Substitutions in a nanobody against a Permianibacter DUF3088 family protein

The target, a DUF3088 family protein from Permianibacter: MERETLFLLSPNFADTKVGPIPFFCIHCAAVEGMLSYFPELQQLLEVKRIAFPRPRPEVIAVLGEAHQSCPVLAVAKPHPGAQHLLKQSTETGNYFVAGPEAIAAYLAIVYGIAAAHPKMP

The starting nanobody (numbered sequentially, like the target): QVQLQESGGGLVQAGGSLRLSCAASEHDDSIYVVGWFRQAPGKEREFVAAIFLRVDSTYYADSVKGRFTISRDNAKRTQYLQMSSLKPEDTAVYYCAAKSGITAFVNPNYYDYWGQGTQVTVSS

This is the structural model for those sequences.
């Protein structure tokens, strides 16, 4: 993996088990906001926007069947300063960061963007 | 503070190769990006390439992509710009620079540390 890969759900998806209206993932939207604030990330990350329904083949290929939740960042090379944020797929051996708060912290440590403020301003 | 020193410039025929070096005087964990810029006479400094130290990723300006490769030797605190298939339009003073964070990494005004520059001249 040459570039670290960020998997996000595309908005306006159906989930008829919840309701007949379109939905978006609020946690993926938070990560989309980070890409909007720091557009250089789009030059350095592989950003893949995928469909909501499982199975999610692009995520499975990198992280295995057990780790399909989005947002998720597949990590190319573990950085010692970010080790506390990393999980590892036993199926693929690849490292990853799951969820918007951990992804924000990882991006601040490894890419040097601004850190997420710990409190609502 | 960190001081940067370029070396390896010179005169080369079109189609030739050169390897530039950028040596840092000390280790600085706050540096995220080492960038290469160049400036031809009468022109503004332009972005050439960058290496992102914490992810070992590289990024190249379109004009050099496929011809230039940036690499590093952490033990020597040195970054390299391997230039191949050189063209007369590559003639410039080449600078290495360093910054914290990735914001505006193509913009020379956002770099905190600069080398003195090394001349590259590509003859027809």
């Amino acid at each position: 993996m040459e570039r670290e890969t960020l998997f996000l759900l595309s908005p306006n998806f159906a989930d008829t088990k919840v309701g007949p209206i379109p939905f978006f993932c609020i946690h993926c939207a938070a990560v989309e906001g980070m890409l909007s604030y720091f557009p250089e990330l789009q030059q350095l990350l592989e950003v893949k926007r995928i469909a909501f329904p499982r199975p999610r083949p692009e995520v499975i290929a990198v992280l295995g069947e057990a780790h399909q939740s989005c947002p998720v960042l597949a990590v190319a090379k573990p950085h010692p300063g970010a080790q506390h944020l990393l999980k590892q797929s036993t199926e693929t051996g690849n490292y990853f960061v799951a969820g918007p708060e951990a992804i924000a912290a990882y991006l601040a440590i490894v890419y040097g963007i601004a850190a997420a403020h710990p409190k609502m301003p | 503070q960190v001081q940067l020193q370029e070396s390896g410039g010179g005169l080369v025929q079109a189609g030739g190769s050169l390897r530039l070096s950028c040596a840092a005087s000390e280790h600085d964990d706050s540096i995220y990006v080492v960038g290469w810029f160049r400036q031809a006479p009468g022109k503004e400094r332009e972005f050439v390439a960058a290496i992102f130290l914490r992810v070992d990723s590289t990024y190249y300006a379109d004009s050099v992509k496929g011809r230039f490769t940036i690499s590093r030797d952490n033990a020597k605190r040195t970054q390299y710009l391997q230039m191949s298939s050189l063209k007369p339009e590559d003639t410039a003073v080449y600078y290495c620079a360093a910054k914290s964070g990735i914001t505006a990494f193509v913009n020379p005004n956002y770099y905190d540390y600069w080398g003195q520059g090394t001349q590259v001249t590509v003859s027809s």

All structures and binding effects here were predicted by computation, and none was measured in a lab.

Round 1 made T58S in the nanobody's CDR2, which appeared to have no effect on predicted binding. Neither threonine nor serine made a lasting contact with the target, so removing the methyl group presumably gave up little. Elsewhere, the binder's F105 stopped packing against target Q43, at no evident cost. The starting design remained the reference, meaning the best design so far and the one each new variant was built on and compared with.

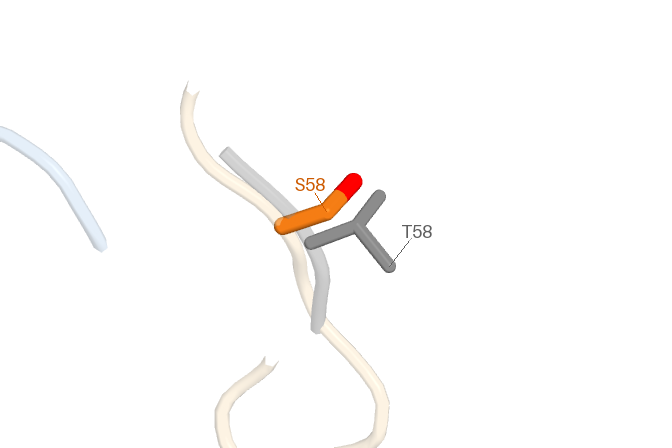
T58S, with no target residue near enough to draw; in the close-ups, old side chains are gray, new ones orange and target residues blue. Dashes in these pictures mark polar contacts in a single prediction; the text goes by what most predictions agree on, which may be fewer bonds.

Round 2 tried S57I/S100G, and for this variant we'd expect much stronger binding than the reference's. In CDR2, serine 57 had only grazed target E2, whereas isoleucine packed against R3 and L44. A branched hydrocarbon suits both a leucine and the nonpolar stretch of an arginine side chain, so this was a plausible source of the gain. Position 100 in CDR3 had no stable contact before or after, but glycine could have changed how the loop bent, so the credit couldn't be divided. The binder's F105 again lost its contact with Q43. This variant became the reference.

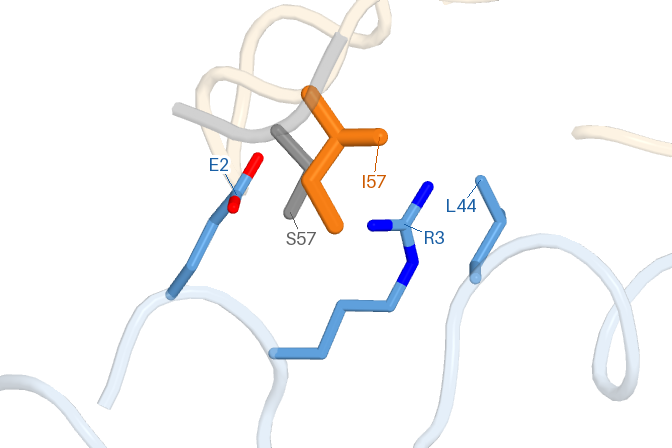
S57I beside target residues E2, R3 and L44.

In round 3, the F52T/V106T variant was predicted to engage the target more strongly than the reference did. Phenylalanine 52 in CDR2 had rested on target L44, which threonine hardly reached, and CDR3 position 106 made no lasting contact in either form. The gains came at other binder residues: V55 packed against target V110, the T58 backbone hydrogen-bonded to R3, and Y59 hydrogen-bonded to Q43. Removing the bulky ring may have let CDR2 settle more closely, though neither substitution was tested alone. Both were carried forward.

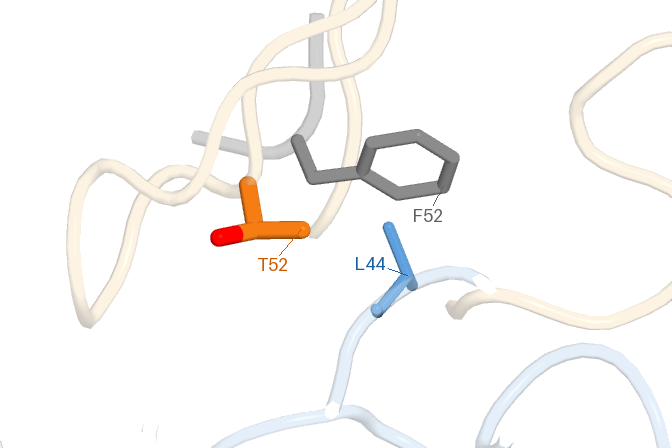
F52T with target residue L44.

Round 4 made Y32F in CDR1, and by the prediction this variant probably bound as strongly as the reference. The ring still lay against target V110, Y111 and G112, but without its hydroxyl it could no longer hydrogen-bond to the backbone of target I109. That bond therefore seemed dispensable, perhaps because water could satisfy the same groups about as well. The reference kept its tyrosine.

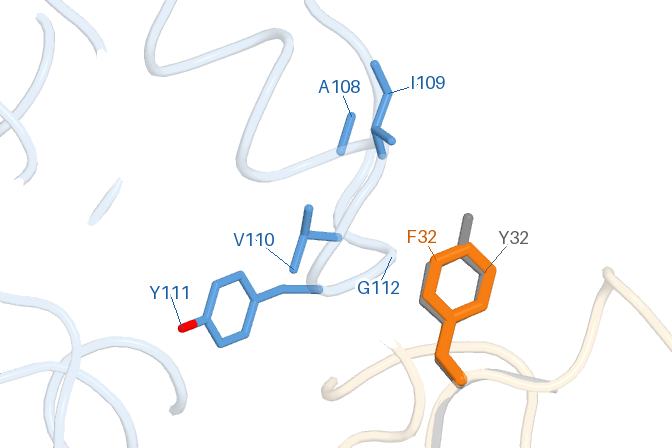
Y32F alongside target residues A108, I109, V110, Y111 and G112.

Round 5 engineered Y59H into CDR2, and the target was predicted to find the result a much looser partner. Histidine packed against target Q43 and L44 but lost tyrosine's hydrogen bond to Q43. Although the binder's T52 gained contact with L44, three other CDR2 interactions disappeared: V55 with target V110, the salt bridge from D56 to target K77, and the T58 backbone bond to R3. This suggested that tyrosine's longer reach helped position the whole loop. The substitution was dropped.

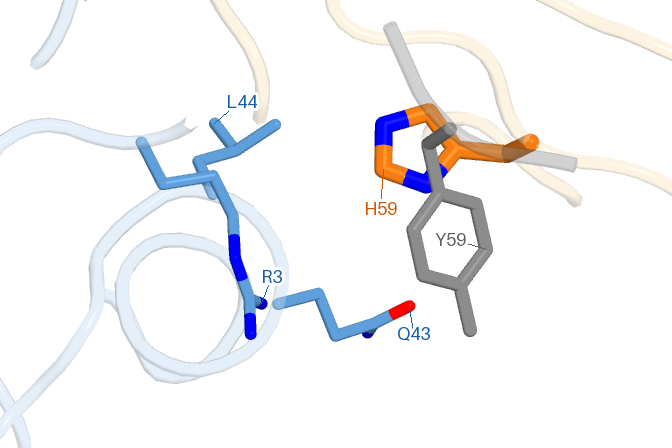
Y59H near target residues R3, Q43 and L44.

In round 6, A104F in CDR3 appeared to leave predicted binding unchanged. Both alanine and phenylalanine hydrogen-bonded to target E40 through their backbone, and the added ring found nothing to pack against. When a residue contributes through its main chain, a larger side chain need not add anything. The reference stayed as it was.

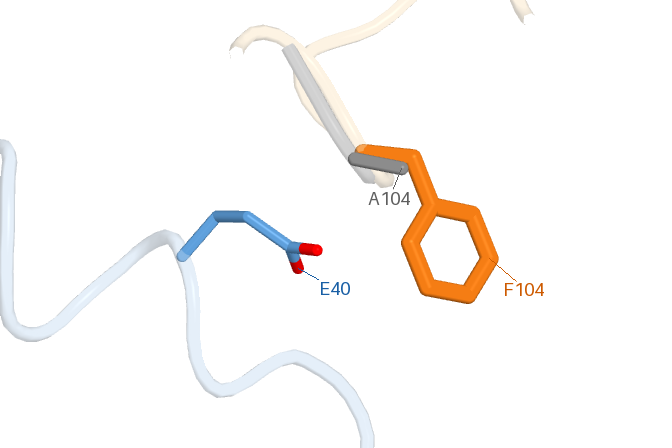
A104F with target residue E40.

Round 7 tested T103V in CDR3, for which we'd expect stronger binding than the reference's. Threonine had only brushed target F38 and E40, while valine packed against F38. The two side chains have almost the same shape, with a methyl in place of a hydroxyl, so the likely benefit was a more nonpolar surface facing the aromatic ring. As a lone substitution, it could take the credit, and it joined the reference.

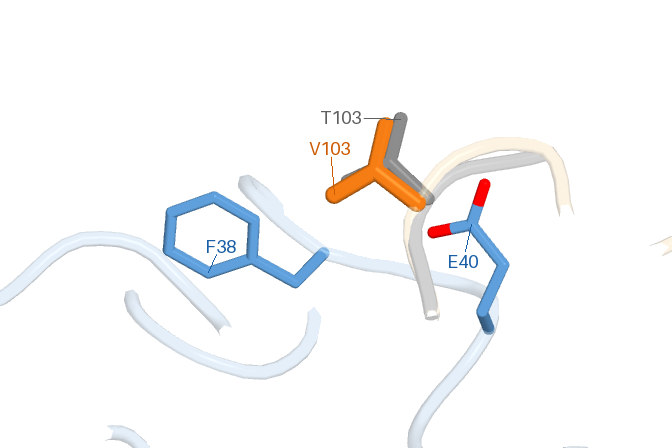
T103V next to target residues F38 and E40.

In round 8, the F105I variant was modelled as engaging the target far less strongly than the reference did. This CDR3 phenylalanine had lain across target E40, Q43 and L44. With isoleucine, the complex could not be placed reliably, so there were no new contacts to read. Being hydrophobic was apparently not enough, and a shorter, branched side chain may have been unable to cover the helix as the flat ring did. Phenylalanine stayed.

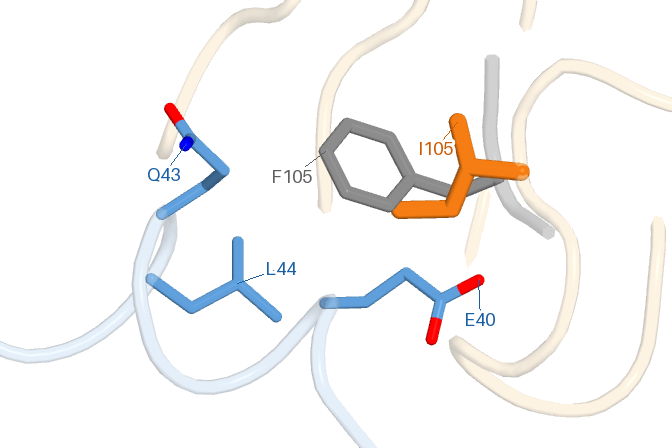
F105I with target residues E40, Q43 and L44.

Round 9 combined Y32I/I57R/V103F, which probably bound much less strongly, according to the prediction. Tyrosine 32 had touched target residues I109 through G112 and bonded to the I109 backbone, whereas isoleucine touched only Y111. Arginine 57 still packed against target R3 and L44 and added hydrogen bonds to the Q43 and L44 backbone, but it brought a positive charge close to R3. Phenylalanine 103 lost valine's contact with target F38 and scarcely reached E40, and the binder's T58 lost its backbone bond to R3. Charge repulsion and a poor fit at 103 were both plausible causes, but this round couldn't separate the three substitutions. None was kept.

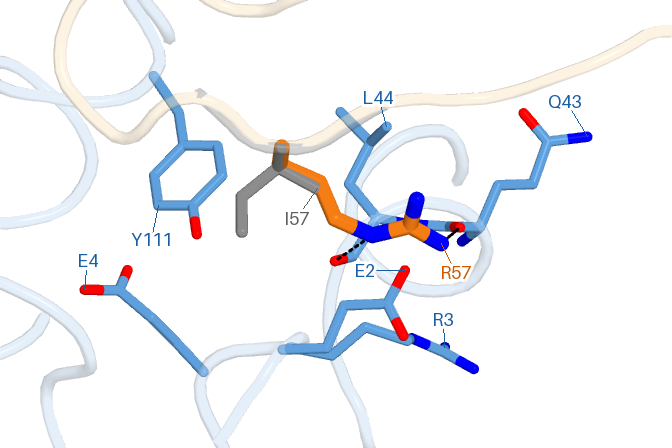
I57R among target residues E2, R3, E4, Q43, L44 and Y111.

Round 10 introduced V55L/I102V/A104G, which was expected to give the target a looser partner. Isoleucine 102 in CDR3 had nestled among target E40, L41, L44, Y111 and I113. Valine, one carbon smaller, kept only L44 and Y111, along with the main-chain hydrogen bond to Y111. Glycine 104 preserved the backbone bond to E40. In CDR2, leucine 55 added target E4 and K77 to valine's contacts with V110 and Y111, and I57 also reached Y111. My reading was that these additions didn't make up for an underfilled hydrophobic site at 102, though that substitution wasn't isolated. The reference was unchanged.

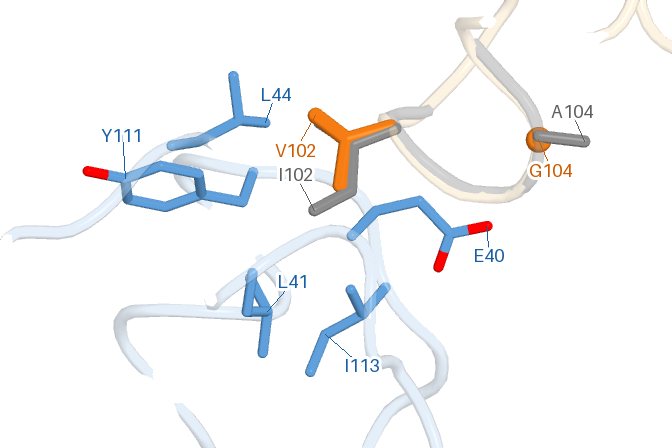
I102V and A104G with target residues E40, L41, L44, Y111 and I113.

In round 11, G101A in CDR3 appeared to impair predicted binding severely. Glycine had been only in glancing contact with target Y111 and G112, and alanine just skimmed G112. The telling change was next door, where the binder's I102 lost its main-chain hydrogen bond to Y111, a loss that new packing between T52 and target L44 evidently didn't offset. Glycine permits close approaches and backbone angles that other residues don't, so even one methyl may have pushed the loop out of position. Glycine was retained.

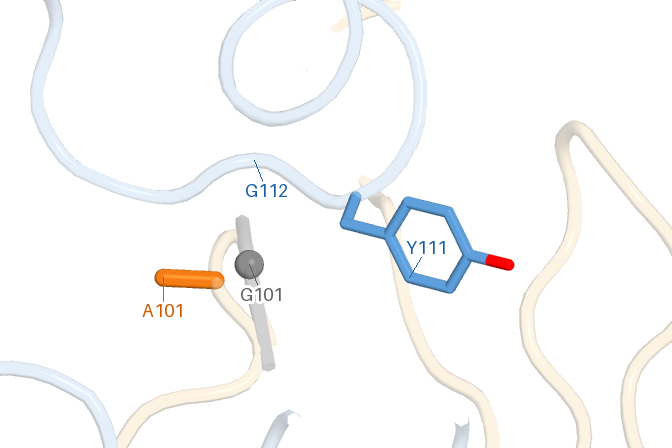
G101A beside target residues Y111 and G112.

Round 12 tried V55P/D56G in CDR2, and here we'd expect far weaker binding than the reference's. Valine had packed against target V110 and Y111, and aspartate had formed the salt bridge to K77. The variant yielded no dependable binding geometry. Glycine removed the negative charge, while proline restricted the backbone and removed an amide hydrogen, so lost charge pairing, a reshaped loop or both could have been responsible. The pair was discarded.

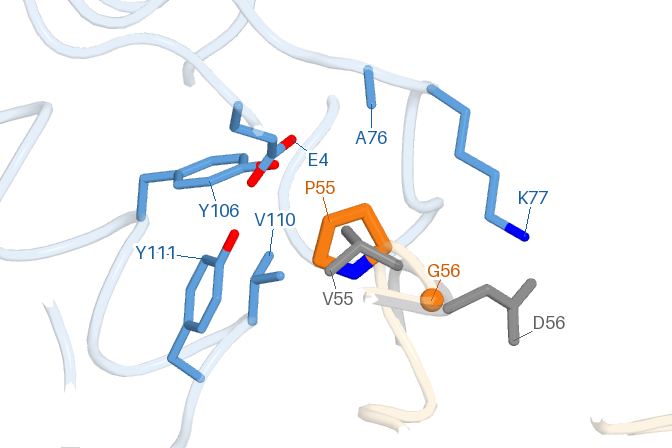
V55P and D56G laid onto the earlier design's pose, with target residues E4, A76, K77, Y106, V110 and Y111.

In round 13, the G100D/I102V/V103L variant was computed to engage the target much less strongly than the reference did. Valine 102 again gave up target E40, L41 and I113 while keeping its main-chain bond to Y111. Leucine 103, like phenylalanine earlier, lost target F38 and only grazed E40, hinting that valine's compact shape mattered. Aspartate 100 barely met target G112, just as glycine had, so the contacts didn't reveal its effect. None of these CDR3 substitutions was carried forward.

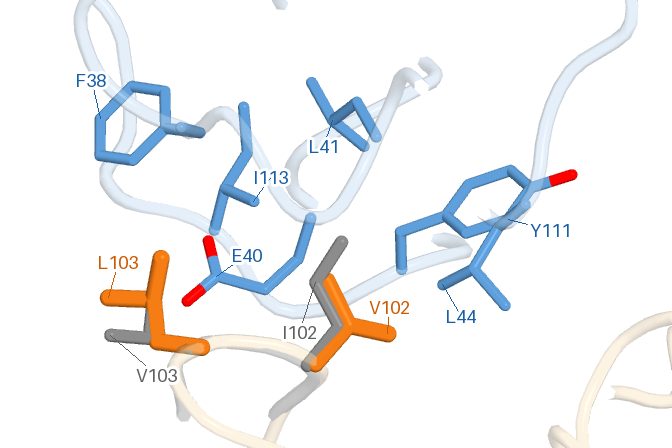
I102V and V103L with target residues F38, E40, L41, L44, Y111 and I113.

Round 14 paired T58R/I102W, and the prediction was that this variant probably bound far less strongly. No trustworthy arrangement of the complex emerged. Threonine 58 had bonded through its backbone to target R3, so arginine there risked putting like charges together. Tryptophan may also have been too large for the hydrophobic site that isoleucine 102 had filled. Either could explain the result, and the reference stood.

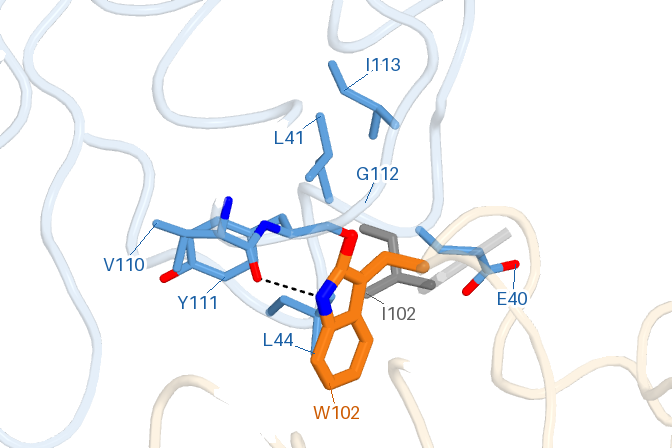
I102W with target residues E40, L41, L44, V110, Y111, G112 and I113.

Round 15 engineered in Y59W/G100D/A104D, and the target was expected to find this a far looser partner. The binding mode was again too uncertain to assign contacts. Tryptophan 59 lacked the hydroxyl of the tyrosine that had bonded to target Q43. Aspartate 100 replaced a flexible glycine near target G112, and aspartate 104 put a negative charge on a residue whose backbone had bonded to the acidic E40. All three were possible liabilities, and all were dropped.

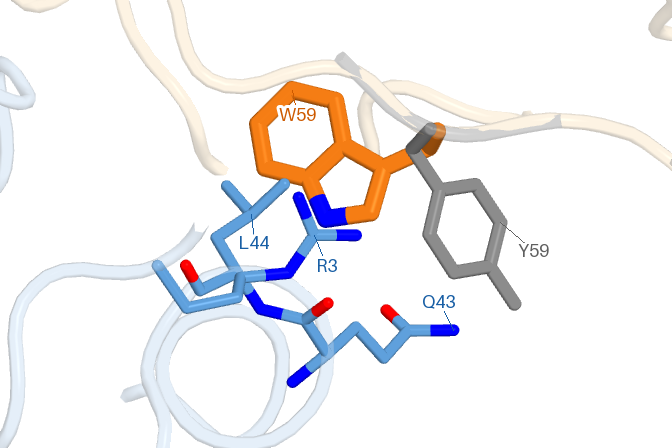
Y59W laid onto the earlier design's pose, with target residues R3, Q43 and L44.

In round 16, Y32I/A104G/N109S appeared to improve predicted binding. Isoleucine 32 again touched only target Y111, giving up tyrosine's wider packing and its bond to the I109 backbone. Glycine 104 kept the backbone bond to E40, and the binder's position 109 in CDR3 had no stable contact before or after. The binder's T52 picked up target Y111 as V55 let go of it. These contacts didn't explain the gain. They did show that Y32I and A104G could be accommodated, suggesting that the losses in rounds 9 and 10 owed more to their companion substitutions. This variant became the reference.

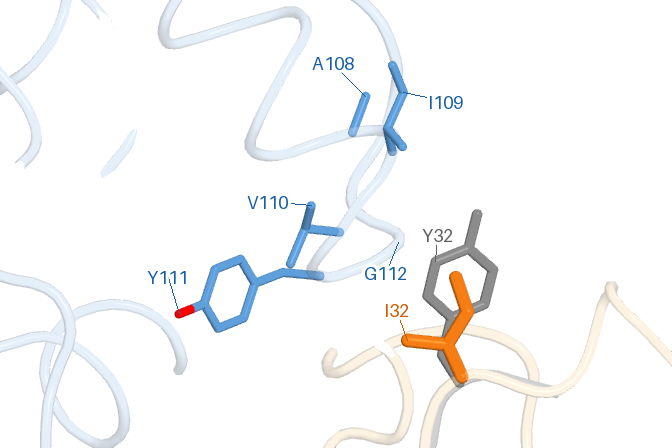
Y32I alongside target residues A108, I109, V110, Y111 and G112.

That made the best design overall Y32I/F52T/S57I/S100G/T103V/A104G/V106T/N109S. It had a confidently modelled interface and was predicted to bind far better than the starting nanobody.

Its sequence: QVQLQESGGGLVQAGGSLRLSCAASEHDDSIIVVGWFRQAPGKEREFVAAITLRVDITYYADSVKGRFTISRDNAKRTQYLQMSSLKPEDTAVYYCAAKGGIVGFTNPSYYDYWGQGTQVTVSS

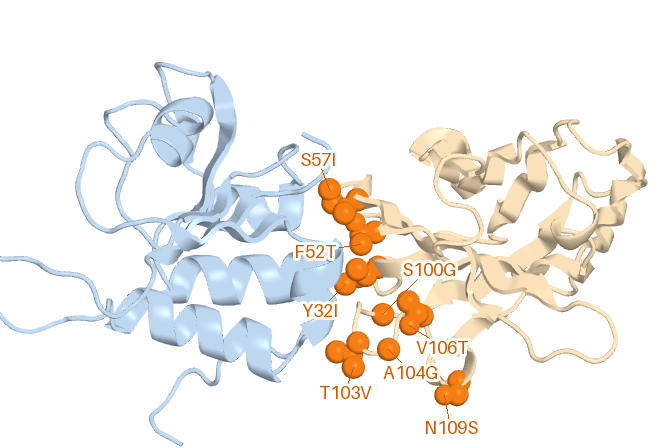
The whole final complex, with the target pale blue, the binder pale orange and side chains that differ from the start as orange spheres.

For this target, the predictions favored close-fitting nonpolar side chains against the helical surface around target L41, L44 and Y111. In the binder's CDR3, that meant isoleucine at 102, glycine at 101 to permit the neighboring main-chain bond to Y111, and a phenylalanine ring at 105 across target E40, Q43 and L44. Valine was preferred at 103, although its contact with F38 was not a clear feature of the final model. In CDR2, the predictions favored isoleucine at 57 against target R3 and L44, tyrosine at 59 bonding to Q43, valine at 55 against V110, aspartate at 56 paired with K77, and a small residue at 52. The binder's R54, never varied, still packed against target H79 and V110 and bonded to the I109 backbone. Positions 32 and 104 were more forgiving, the first needing no hydroxyl and the second working through its backbone.

The predictions argued against any side chain at binder position 101 and against replacing the rings at 59 and 105. With less certainty, because these substitutions came in combinations, they also disfavored shrinking or enlarging 102, adding bulk at 103, putting proline and glycine at 55 and 56, placing positive charge near target R3, and introducing aspartate at 100 or 104.